Client: The site on this CFEM domain-containing protein from Trichoderma mixes acidic side chains, hydrophobic helix surface and an asparagine-bearing loop. How can one nanobody satisfy all three?

The target sequence: MKFSITFITLISTVFGQLGNIPSCAVNCIEQSVVKVTGCGSTDVDCACPHFDDIENDAIPCVISSQGCGPNANHDQIVAAAQDLCAGHE

The starting nanobody: EVQLVESGGGLVQPGGSLRLSCAASGGTFSSSFMGWFRQAPGKEREFVAAIRVSRGRRAYADSVKGRFTISADNSKNTAYLQMNSLKPEDTAVYYCAKFGDTDDVDWGQGTLVTVSS

Structure prediction before any mutation:
């Protein structure tokens, strides 16, 4: 069974539209959400109470070449994630 | 300008240990990540470990977790990488970096670590 293009776009858009999280960090964060909490990868109400644990798990991915690399402003990524969670804690 | 000087590289046998140092001058590093990347011949530079003192954060690549320990001494503006249980696969030039608080990276000159019999 394939997900529709609309469903896949909506999932990606949720993290991007609800926050200014760069696309290079989104996959790292989604992987860490599932890994650390068992929440759905875009379930912000489930994930946000575990913000610190998710952040700690995601850092190596975001810093690596699979994520944003060291040339990204990681403080801005954290700030965007904090803003996303401010209404979902 | 921040300048980073690495030291502590060398030749060591498999299973051995080395301690790398990265001394920063021209600024402080407590508000940024300080860490190491490494580059083996013919490979891209890869993340090894980083520390951010101001937020109590330490991060490690999966390949070094449990063997390498990163630490910092703010009074000396120096970060340290203790490398234990070294493997031939750890052979690389290790570069210190200051990053994460901007989209710029300050790089050190590199120190060679060779793990060989």
């Amino acid at each position: 069974m394939k997900f529709s293009i609309t469903f896949i776009t909506l999932i990606s858009t949720v993290f991007g539209q609800l926050g200014n999280i760069p696309s290079c960090a989104v996959n790292c964060i989604e992987q860490s959400v599932v890994k650390v909490t068992g929440c759905g990868s875009t379930d912000v109400d489930c994930a946000c109470p575990h913000f610190d644990d998710i952040e700690n798990d995601a850092i190596p991915c975001v810093i690596s070449s699979q994520g944003c690399g060291p040339n990204a402003n990681h403080d801005q990524i954290v700030a965007a994630a904090q803003d996303l969670c401010a209404g979902h804690e | 300008e921040v300048q980073l000087v690495e030291s502590g590289g060398g030749l060591v046998q498999p299973g051995g240990s080395l301690r790398l140092s990265c001394a920063a001058s021209g600024g402080t590093f407590s508000s940024s990540f300080m860490g190491w990347f490494r580059q083996a011949p013919g490979k891209e530079r890869e993340f090894v470990a980083a520390i951010r003192v101001s937020r109590g954060r330490r991060a490690y690549a999966d390949s070094v977790k449990g063997r390498f320990t990163i630490s910092a001494d703010n009074s000396k503006n120096t970060a340290y990488l203790q490398m234990n249980s070294l493997k031939p696969e750890d052979t690389a030039v290790y570069y210190c970096a200051k990053f994460g608080d901007t989209d710029d990276v300050d790089w050190g000159q590199g120190t060679l670590v060779t793990v060989s019999s």

Consultant: Structures and binding effects alike are computed with a model here, not measured. Numbering is sequential along each chain, with no antibody scheme. Every substitution is in the binder, and each mutant is compared with the baseline, the best design so far.

At the start, framework residues Phe37, Phe47 and Trp107 share a hydrophobic patch formed by the target's Pro60, Ile63 and Pro70. CDR2 faces the acids, while CDR3 runs along the loop.

Client: What happens with tyrosine in place of Arg52, isoleucine in place of Arg58 and tryptophan in place of Phe99?

Consultant: The modelled interface deteriorates sharply, with no reliable pose. In the baseline, CDR2's Arg52 forms a salt bridge with target Asp75, Arg58 has no steady partner, and CDR3's Phe99 rests on target Ile63 and Pro70. Lost charge or added bulk could be responsible.

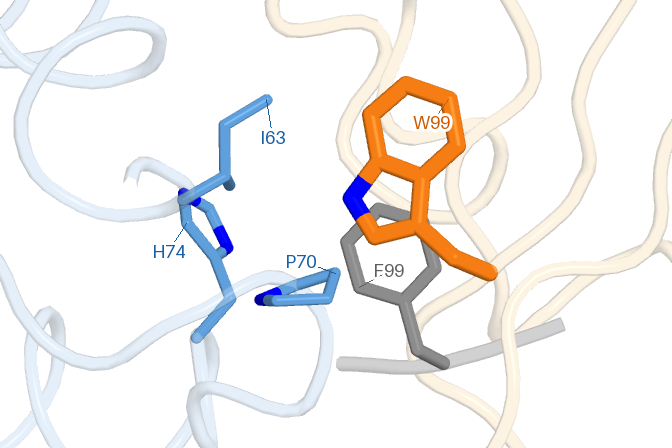
Tryptophan in place of Phe99 near target Ile63, Pro70 and His74, with the old side chain gray, the new orange and target residues blue. Throughout, dashed lines are the polar contacts of just the one model drawn; the text counts only contacts that most of the models share.

Client: And tryptophan in place of Asp101, with alanine in place of Thr102?

Consultant: This mutant ranks far worse and has no dependable placement. Asp101 hydrogen-bonds through its backbone to target Asn73, while Thr102 only grazes the target's loop. A large indole might disturb the path of CDR3.

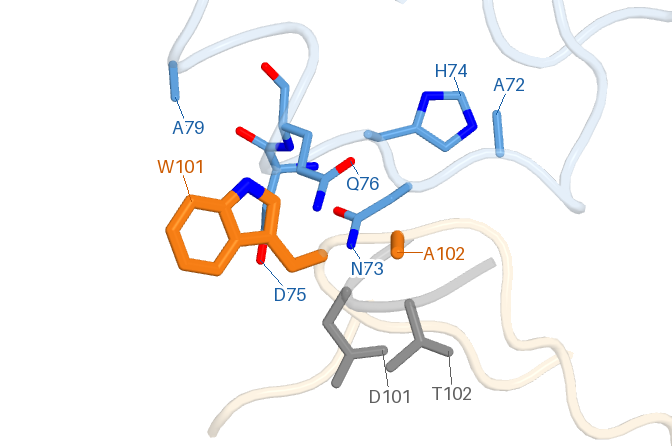
Tryptophan in place of Asp101 and alanine in place of Thr102, overlaid on the baseline pose near target Asn73 and Asp75.

Client: What about serine in place of Gly100 and leucine in place of Thr102?

Consultant: The calculation strongly disfavors them and settles on no pose. Gly100 makes backbone-to-backbone hydrogen bonds with target His74 and Asp75. So close an approach may leave no room for a side chain, although the leucine could also contribute.

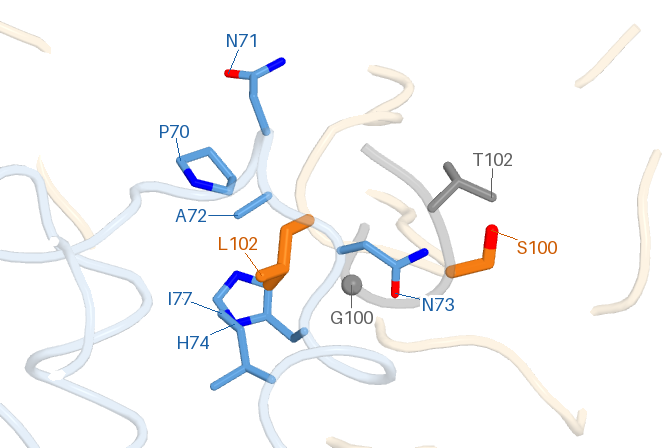
Serine in place of Gly100 and leucine in place of Thr102, overlaid on the baseline pose near target Asn73 and His74.

Client: How do lysine in place of Asp101 and tyrosine in place of Asp103 fare?

Consultant: They rank worse, and the pose is uncertain. Asp101 supplies the backbone bond to target Asn73, and Asp103 merely brushes target residues 71 to 73. Two negative charges go, but the old contacts don't explain the decline.

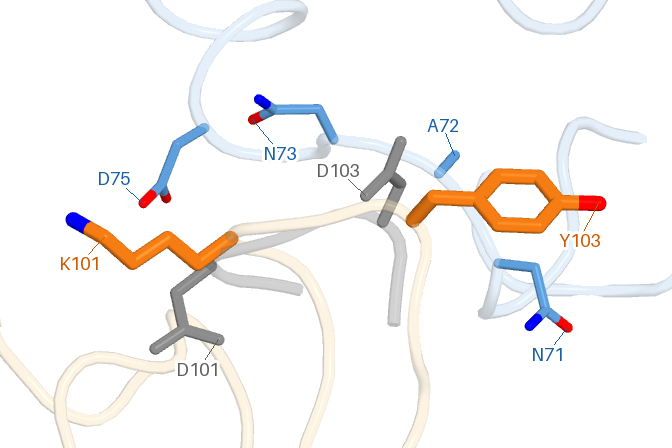
Lysine in place of Asp101 and tyrosine in place of Asp103, near target Asn71, Asn73 and Asp75.

Client: Suppose we take asparagine in place of both Arg57 and Phe99, and isoleucine in place of Val105?

Consultant: The modelled interface deteriorates greatly, leaving no credible pose. CDR2's Arg57 bridges to target Asp52 and Glu55 and hydrogen-bonds to target Asn56, while Phe99 and Val105 both cover target Pro70. The asparagines remove a charge and a hydrophobic ring, and either loss may matter.

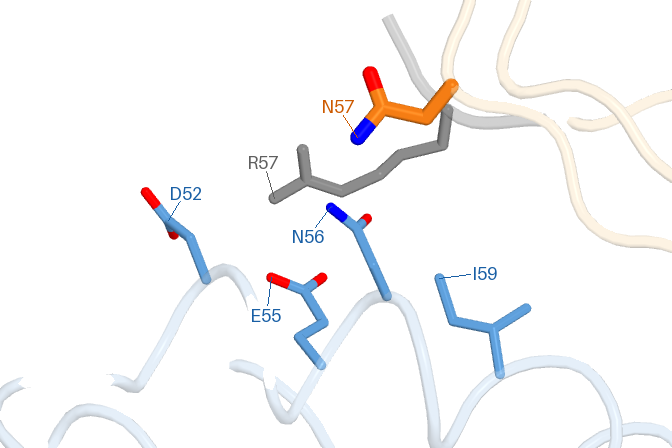
Asparagine in place of Arg57, overlaid on the baseline pose near target Asp52, Glu55 and Asn56.

Client: And threonine in place of Arg57, with serine in place of Gly100?

Consultant: That ranks far worse, without a trustworthy pose. Threonine is short and neutral, so it cannot replace arginine's salt bridges, and serine may crowd the backbone pairing with target His74 and Asp75.

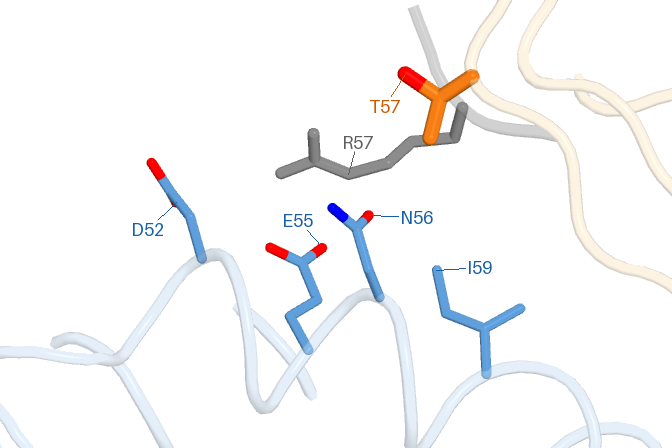
Threonine in place of Arg57, overlaid on the baseline pose near target Asp52, Glu55 and Asn56.

Client: What of tyrosine in place of Arg57 and tryptophan in place of Phe99?

Consultant: The pair is heavily disfavored, and its placement is unresolved. Tyrosine has reach but no charge for target Asp52 and Glu55. Tryptophan may be too large over target Ile63 and Pro70, though neither mutant containing it isolates that effect.

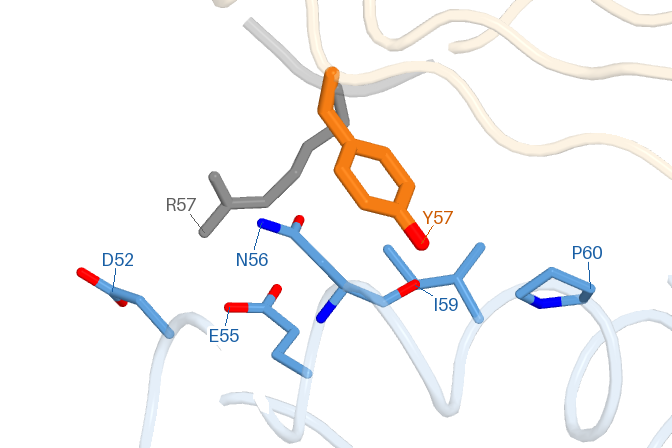
Tyrosine in place of Arg57, overlaid on the baseline pose near target Asp52, Glu55 and Ile59.

Client: What about glycine in place of Ser32 and glutamate in place of Asp103?

Consultant: The modelled interface improves, making this the baseline. In CDR1, Ser32 has no steady contact, whereas Gly32 hydrogen-bonds through its backbone to target Asp75. Glu103, one carbon longer than aspartate, lies against target Ala72 and gains a backbone hydrogen bond with target Asn71. Binder Arg52 also gains a bridge to target Glu55, and binder Phe99 reaches target His74. Both loops seem to seat more closely, but the credit can't be divided.

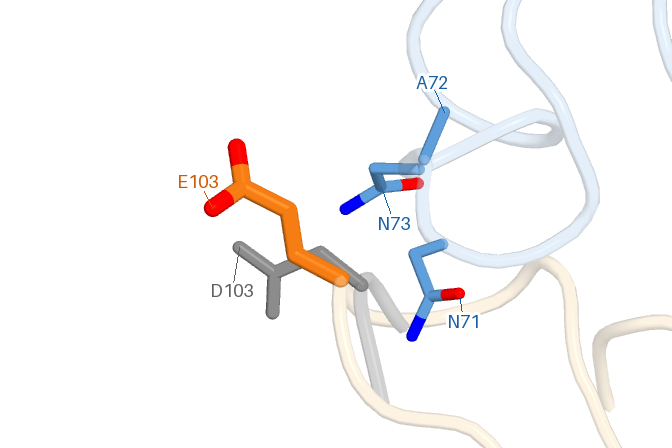
Glutamate in place of Asp103, beside target Asn71, Ala72 and Asn73.

Client: And serine in place of both Gly32 and Gly100?

Consultant: The mutant ranks far worse, with no convincing pose. Both glycines offer their backbones to target Asp75. Since the starting design holds a pose with Ser32, Ser100 is the likelier obstacle.

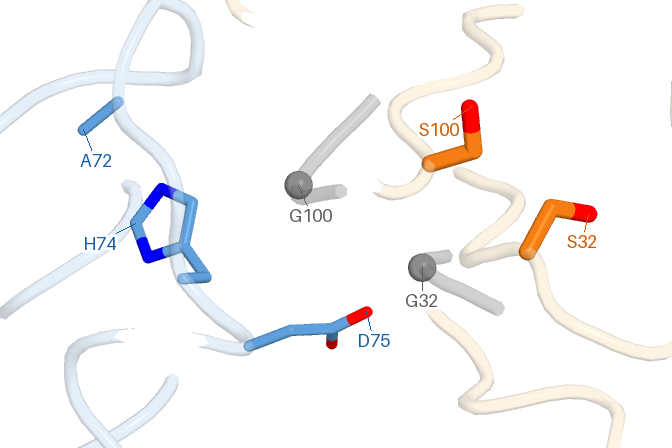
Serine in place of Gly32 and Gly100, overlaid on the baseline pose near target Ala72, His74 and Asp75.

Client: How about histidine in place of Arg57 and alanine in place of Gly100?

Consultant: The calculation disfavors this strongly and yields no firm pose. Histidine, shorter and mostly neutral, is a poor stand-in at the target's Asp52 and Glu55. Even alanine's methyl group might obstruct the backbone pairing at binder position 100.

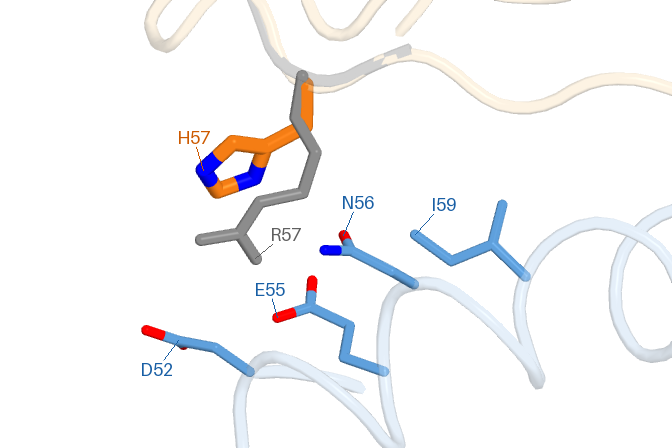
Histidine in place of Arg57, overlaid on the baseline pose near target Asp52, Glu55 and Asn56.

Client: What follows from arginine in place of Gly32 and aspartate in place of Thr102?

Consultant: A steep deterioration of the modelled interface, with no reliable pose. Arginine might seem suited to target Asp75, but Gly32 binds it through the backbone, an approach that bulk could hinder. Thr102's faint contacts say little about the aspartate.

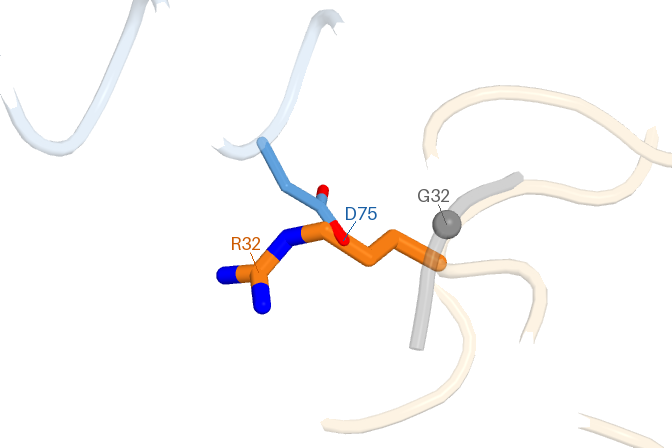
Arginine in place of Gly32, overlaid on the baseline pose near target Asp75.

Client: And arginine in place of Thr102, with valine in place of Asp104?

Consultant: This ranks far worse. Old and new residues alike only skim the target's loop, yet binder Glu103 loses its contacts with target Asn71 and Ala72, and binder Phe99 leaves target His74. Positions 102 and 104 may therefore matter by shaping CDR3 for their neighbors.

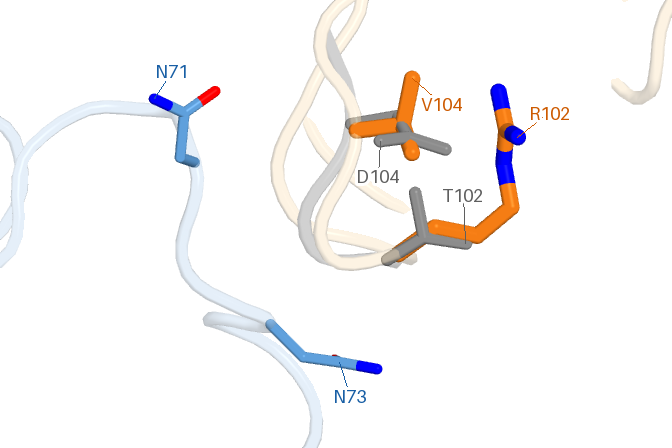
Arginine in place of Thr102 and valine in place of Asp104, near target Asn71 and Asn73.

Client: What about tyrosine in place of Arg52, lysine in place of Arg57 and serine in place of Asp101?

Consultant: The calculation favors this mutant, and all three substitutions enter the baseline. Tyr52 gives up salt bridges to target Glu55 and Asp75, instead hydrogen-bonding to Asp75 and leaning on target Val78. Lys57 loses the bridge to target Asp52 but retains target Glu55 and Asn56. Binder Arg55 now also engages target Glu55 and Val78, perhaps taking over part of Arg52's role.

Ser101 keeps the backbone bond to target Asn73 and removes a negative charge near an acidic surface. No single substitution can claim the gain, but tyrosine at 52 is evidently acceptable in this company, unlike in the first mutant.

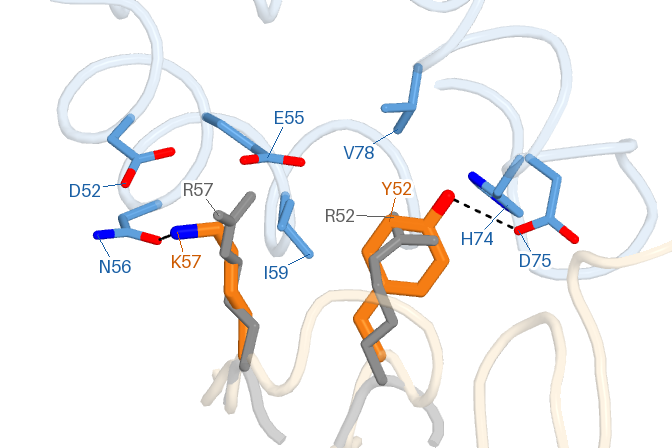
Tyrosine in place of Arg52 and lysine in place of Arg57, near target Glu55, Asn56, Asp75 and Val78.

Client: And tyrosine in place of Arg55, glutamine in place of Ser101 and arginine in place of Val105?

Consultant: The modelled interface deteriorates badly, and the pose becomes indeterminate. In this baseline, CDR2's Arg55 bridges to target Asp52 and Glu55, which tyrosine cannot do. Arginine also brings charge to where Val105 covers target Pro70, and glutamine enlarges the residue bonded to target Asn73. Any of these could hurt.

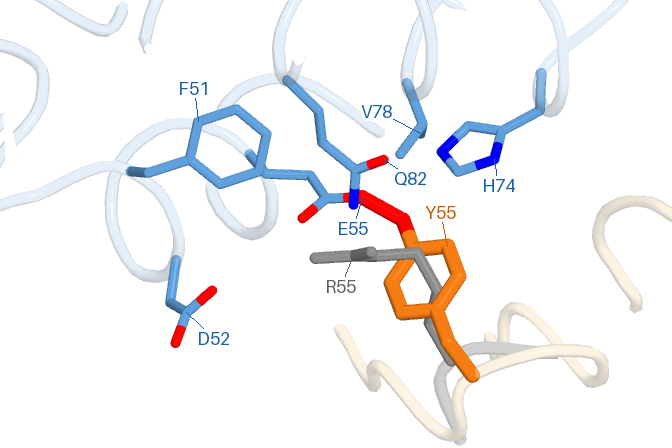
Tyrosine in place of Arg55, near target Asp52, Glu55 and Val78.

Client: What happens with arginine in place of Lys57 and aspartate in place of Glu103?

Consultant: These two reversions rank far worse. Arg57 bridges to target Asp52 as well as Glu55, but lacks lysine's hydrogen bond to target Asn56. Asp103 loses the bond to target Asn71 and the packing on target Ala72. An extra salt bridge evidently doesn't guarantee a better prediction.

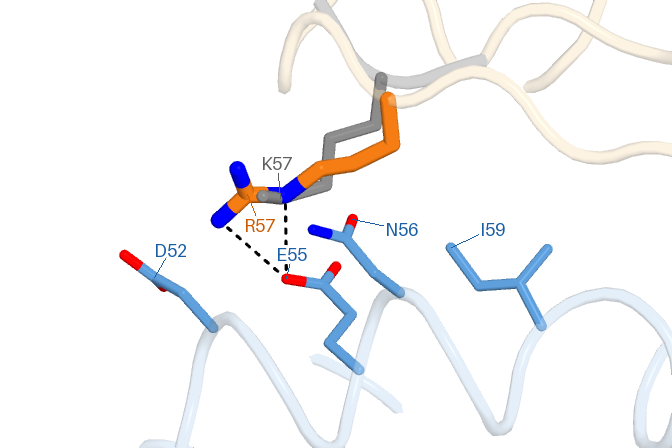
Arginine in place of Lys57, near target Asp52, Glu55, Asn56 and Ile59.

Client: How do methionine in place of Phe33 and isoleucine in place of Arg58 fare?

Consultant: They rank better, and both join the baseline. CDR1's Phe33 touches target Ile59, Ile63 and His74, while Met33 keeps only the latter two. Binder Tyr52 now settles against target His74 and hydrogen-bonds to the backbone of target His74 and Asp75, perhaps because flexible methionine leaves it room. Neither residue at 58 has a steady target contact, so its contribution is unclear.

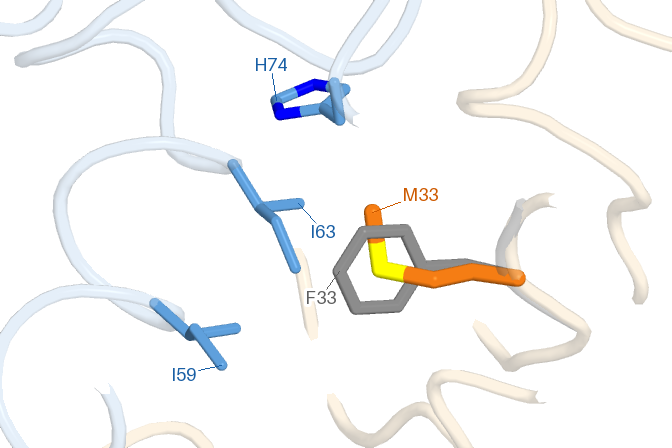
Methionine in place of Phe33, near target Ile59, Ile63 and His74.

Client: And valine in place of Thr102, with tyrosine in place of Glu103?

Consultant: The pair is strongly disfavored, with no dependable pose. Valine resembles threonine in shape but lacks its hydroxyl, while tyrosine puts a ring where Glu103 meets target Asn71 and Ala72. Either might unsettle CDR3.

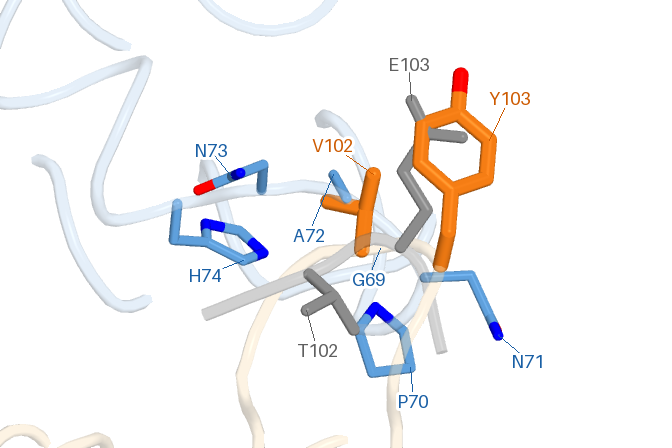
Valine in place of Thr102 and tyrosine in place of Glu103, overlaid on the baseline pose near target Asn71, Ala72 and Asn73.

Client: What about methionine in place of Ala50, glutamate in place of Ser101 and lysine in place of Thr102?

Consultant: The result ranks far worse and has no clear placement. CDR2's Ala50 lightly touches target Ile63, so methionine could crowd that patch. Glutamate returns negative charge to the residue bonded to target Asn73, and lysine lengthens its neighbor. Their effects can't be separated.

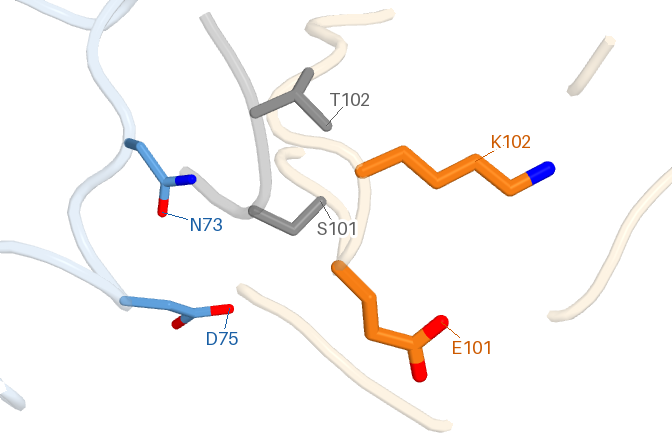
Glutamate in place of Ser101 and lysine in place of Thr102, overlaid on the baseline pose near target Asn73 and Asp75.

Client: And phenylalanine in place of Met33, with aspartate in place of Glu103?

Consultant: The modelled interface deteriorates. Phe33 regains target Ile59, but binder Tyr52 shifts from target His74 toward Asp75, and binder Gly32 loses its bond to that aspartate. Asp103 again only brushes the target's loop. This fits the idea that methionine accommodates Tyr52, though it doesn't isolate the effect.

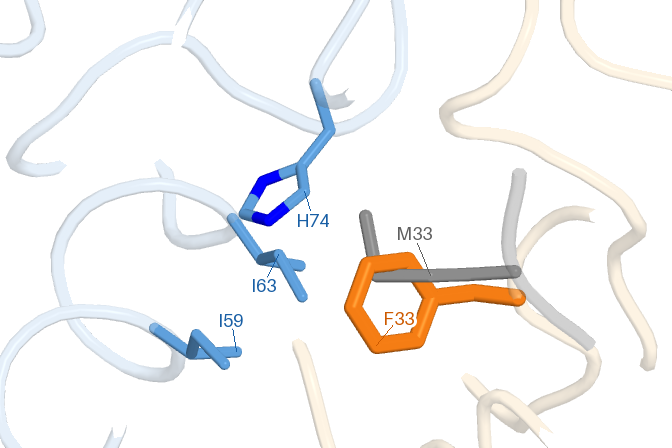
Phenylalanine in place of Met33, near target Ile59, Ile63 and His74.

Client: Which design comes out best overall?

Consultant: The one carrying Gly32, Met33, Tyr52, Lys57, Ile58, Ser101 and Glu103. It ranks far better than the start and has a confidently predicted interface, though real binding remains unknown.

Its sequence: EVQLVESGGGLVQPGGSLRLSCAASGGTFSSGMMGWFRQAPGKEREFVAAIYVSRGKIAYADSVKGRFTISADNSKNTAYLQMNSLKPEDTAVYYCAKFGSTEDVDWGQGTLVTVSS

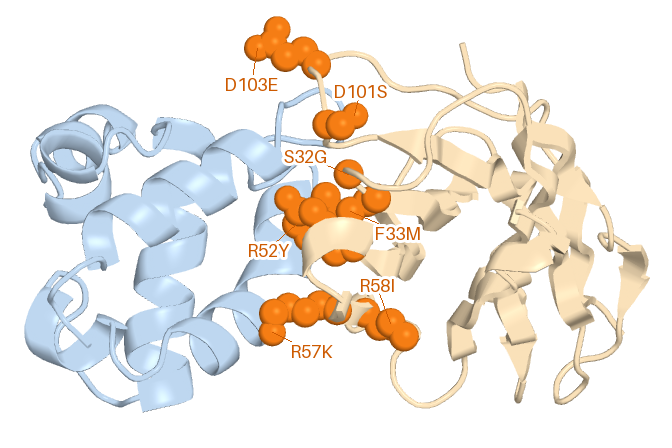
The final complex, with the target pale blue, the binder pale orange and side chains that differ from the start as orange spheres.

Client: So what does this target want from a binder?

Consultant: The predictions favor long, positive side chains at binder positions 55 and 57, facing the target's Asp52 and Glu55. They favor hydrophobic cover of the target's Pro60, Ile63 and Pro70, shared among binder Met33, Phe37, Phe47, Phe99, Val105 and Trp107.

Around the target's His74 and Asp75, the preferred design uses the backbones of binder Gly32 and Gly100, plus the ring and hydroxyl of binder Tyr52. Along the target's Asn71 to Asn73, it uses a small binder Ser101 and the reach of binder Glu103.

The binder features to avoid appear to be any side chain at 100, neutral residues at 57, bulk at 32 or 101, and replacement of Phe99 or Thr102. Because every mutant combines substitutions, these are inferences from patterns, and none is established singly.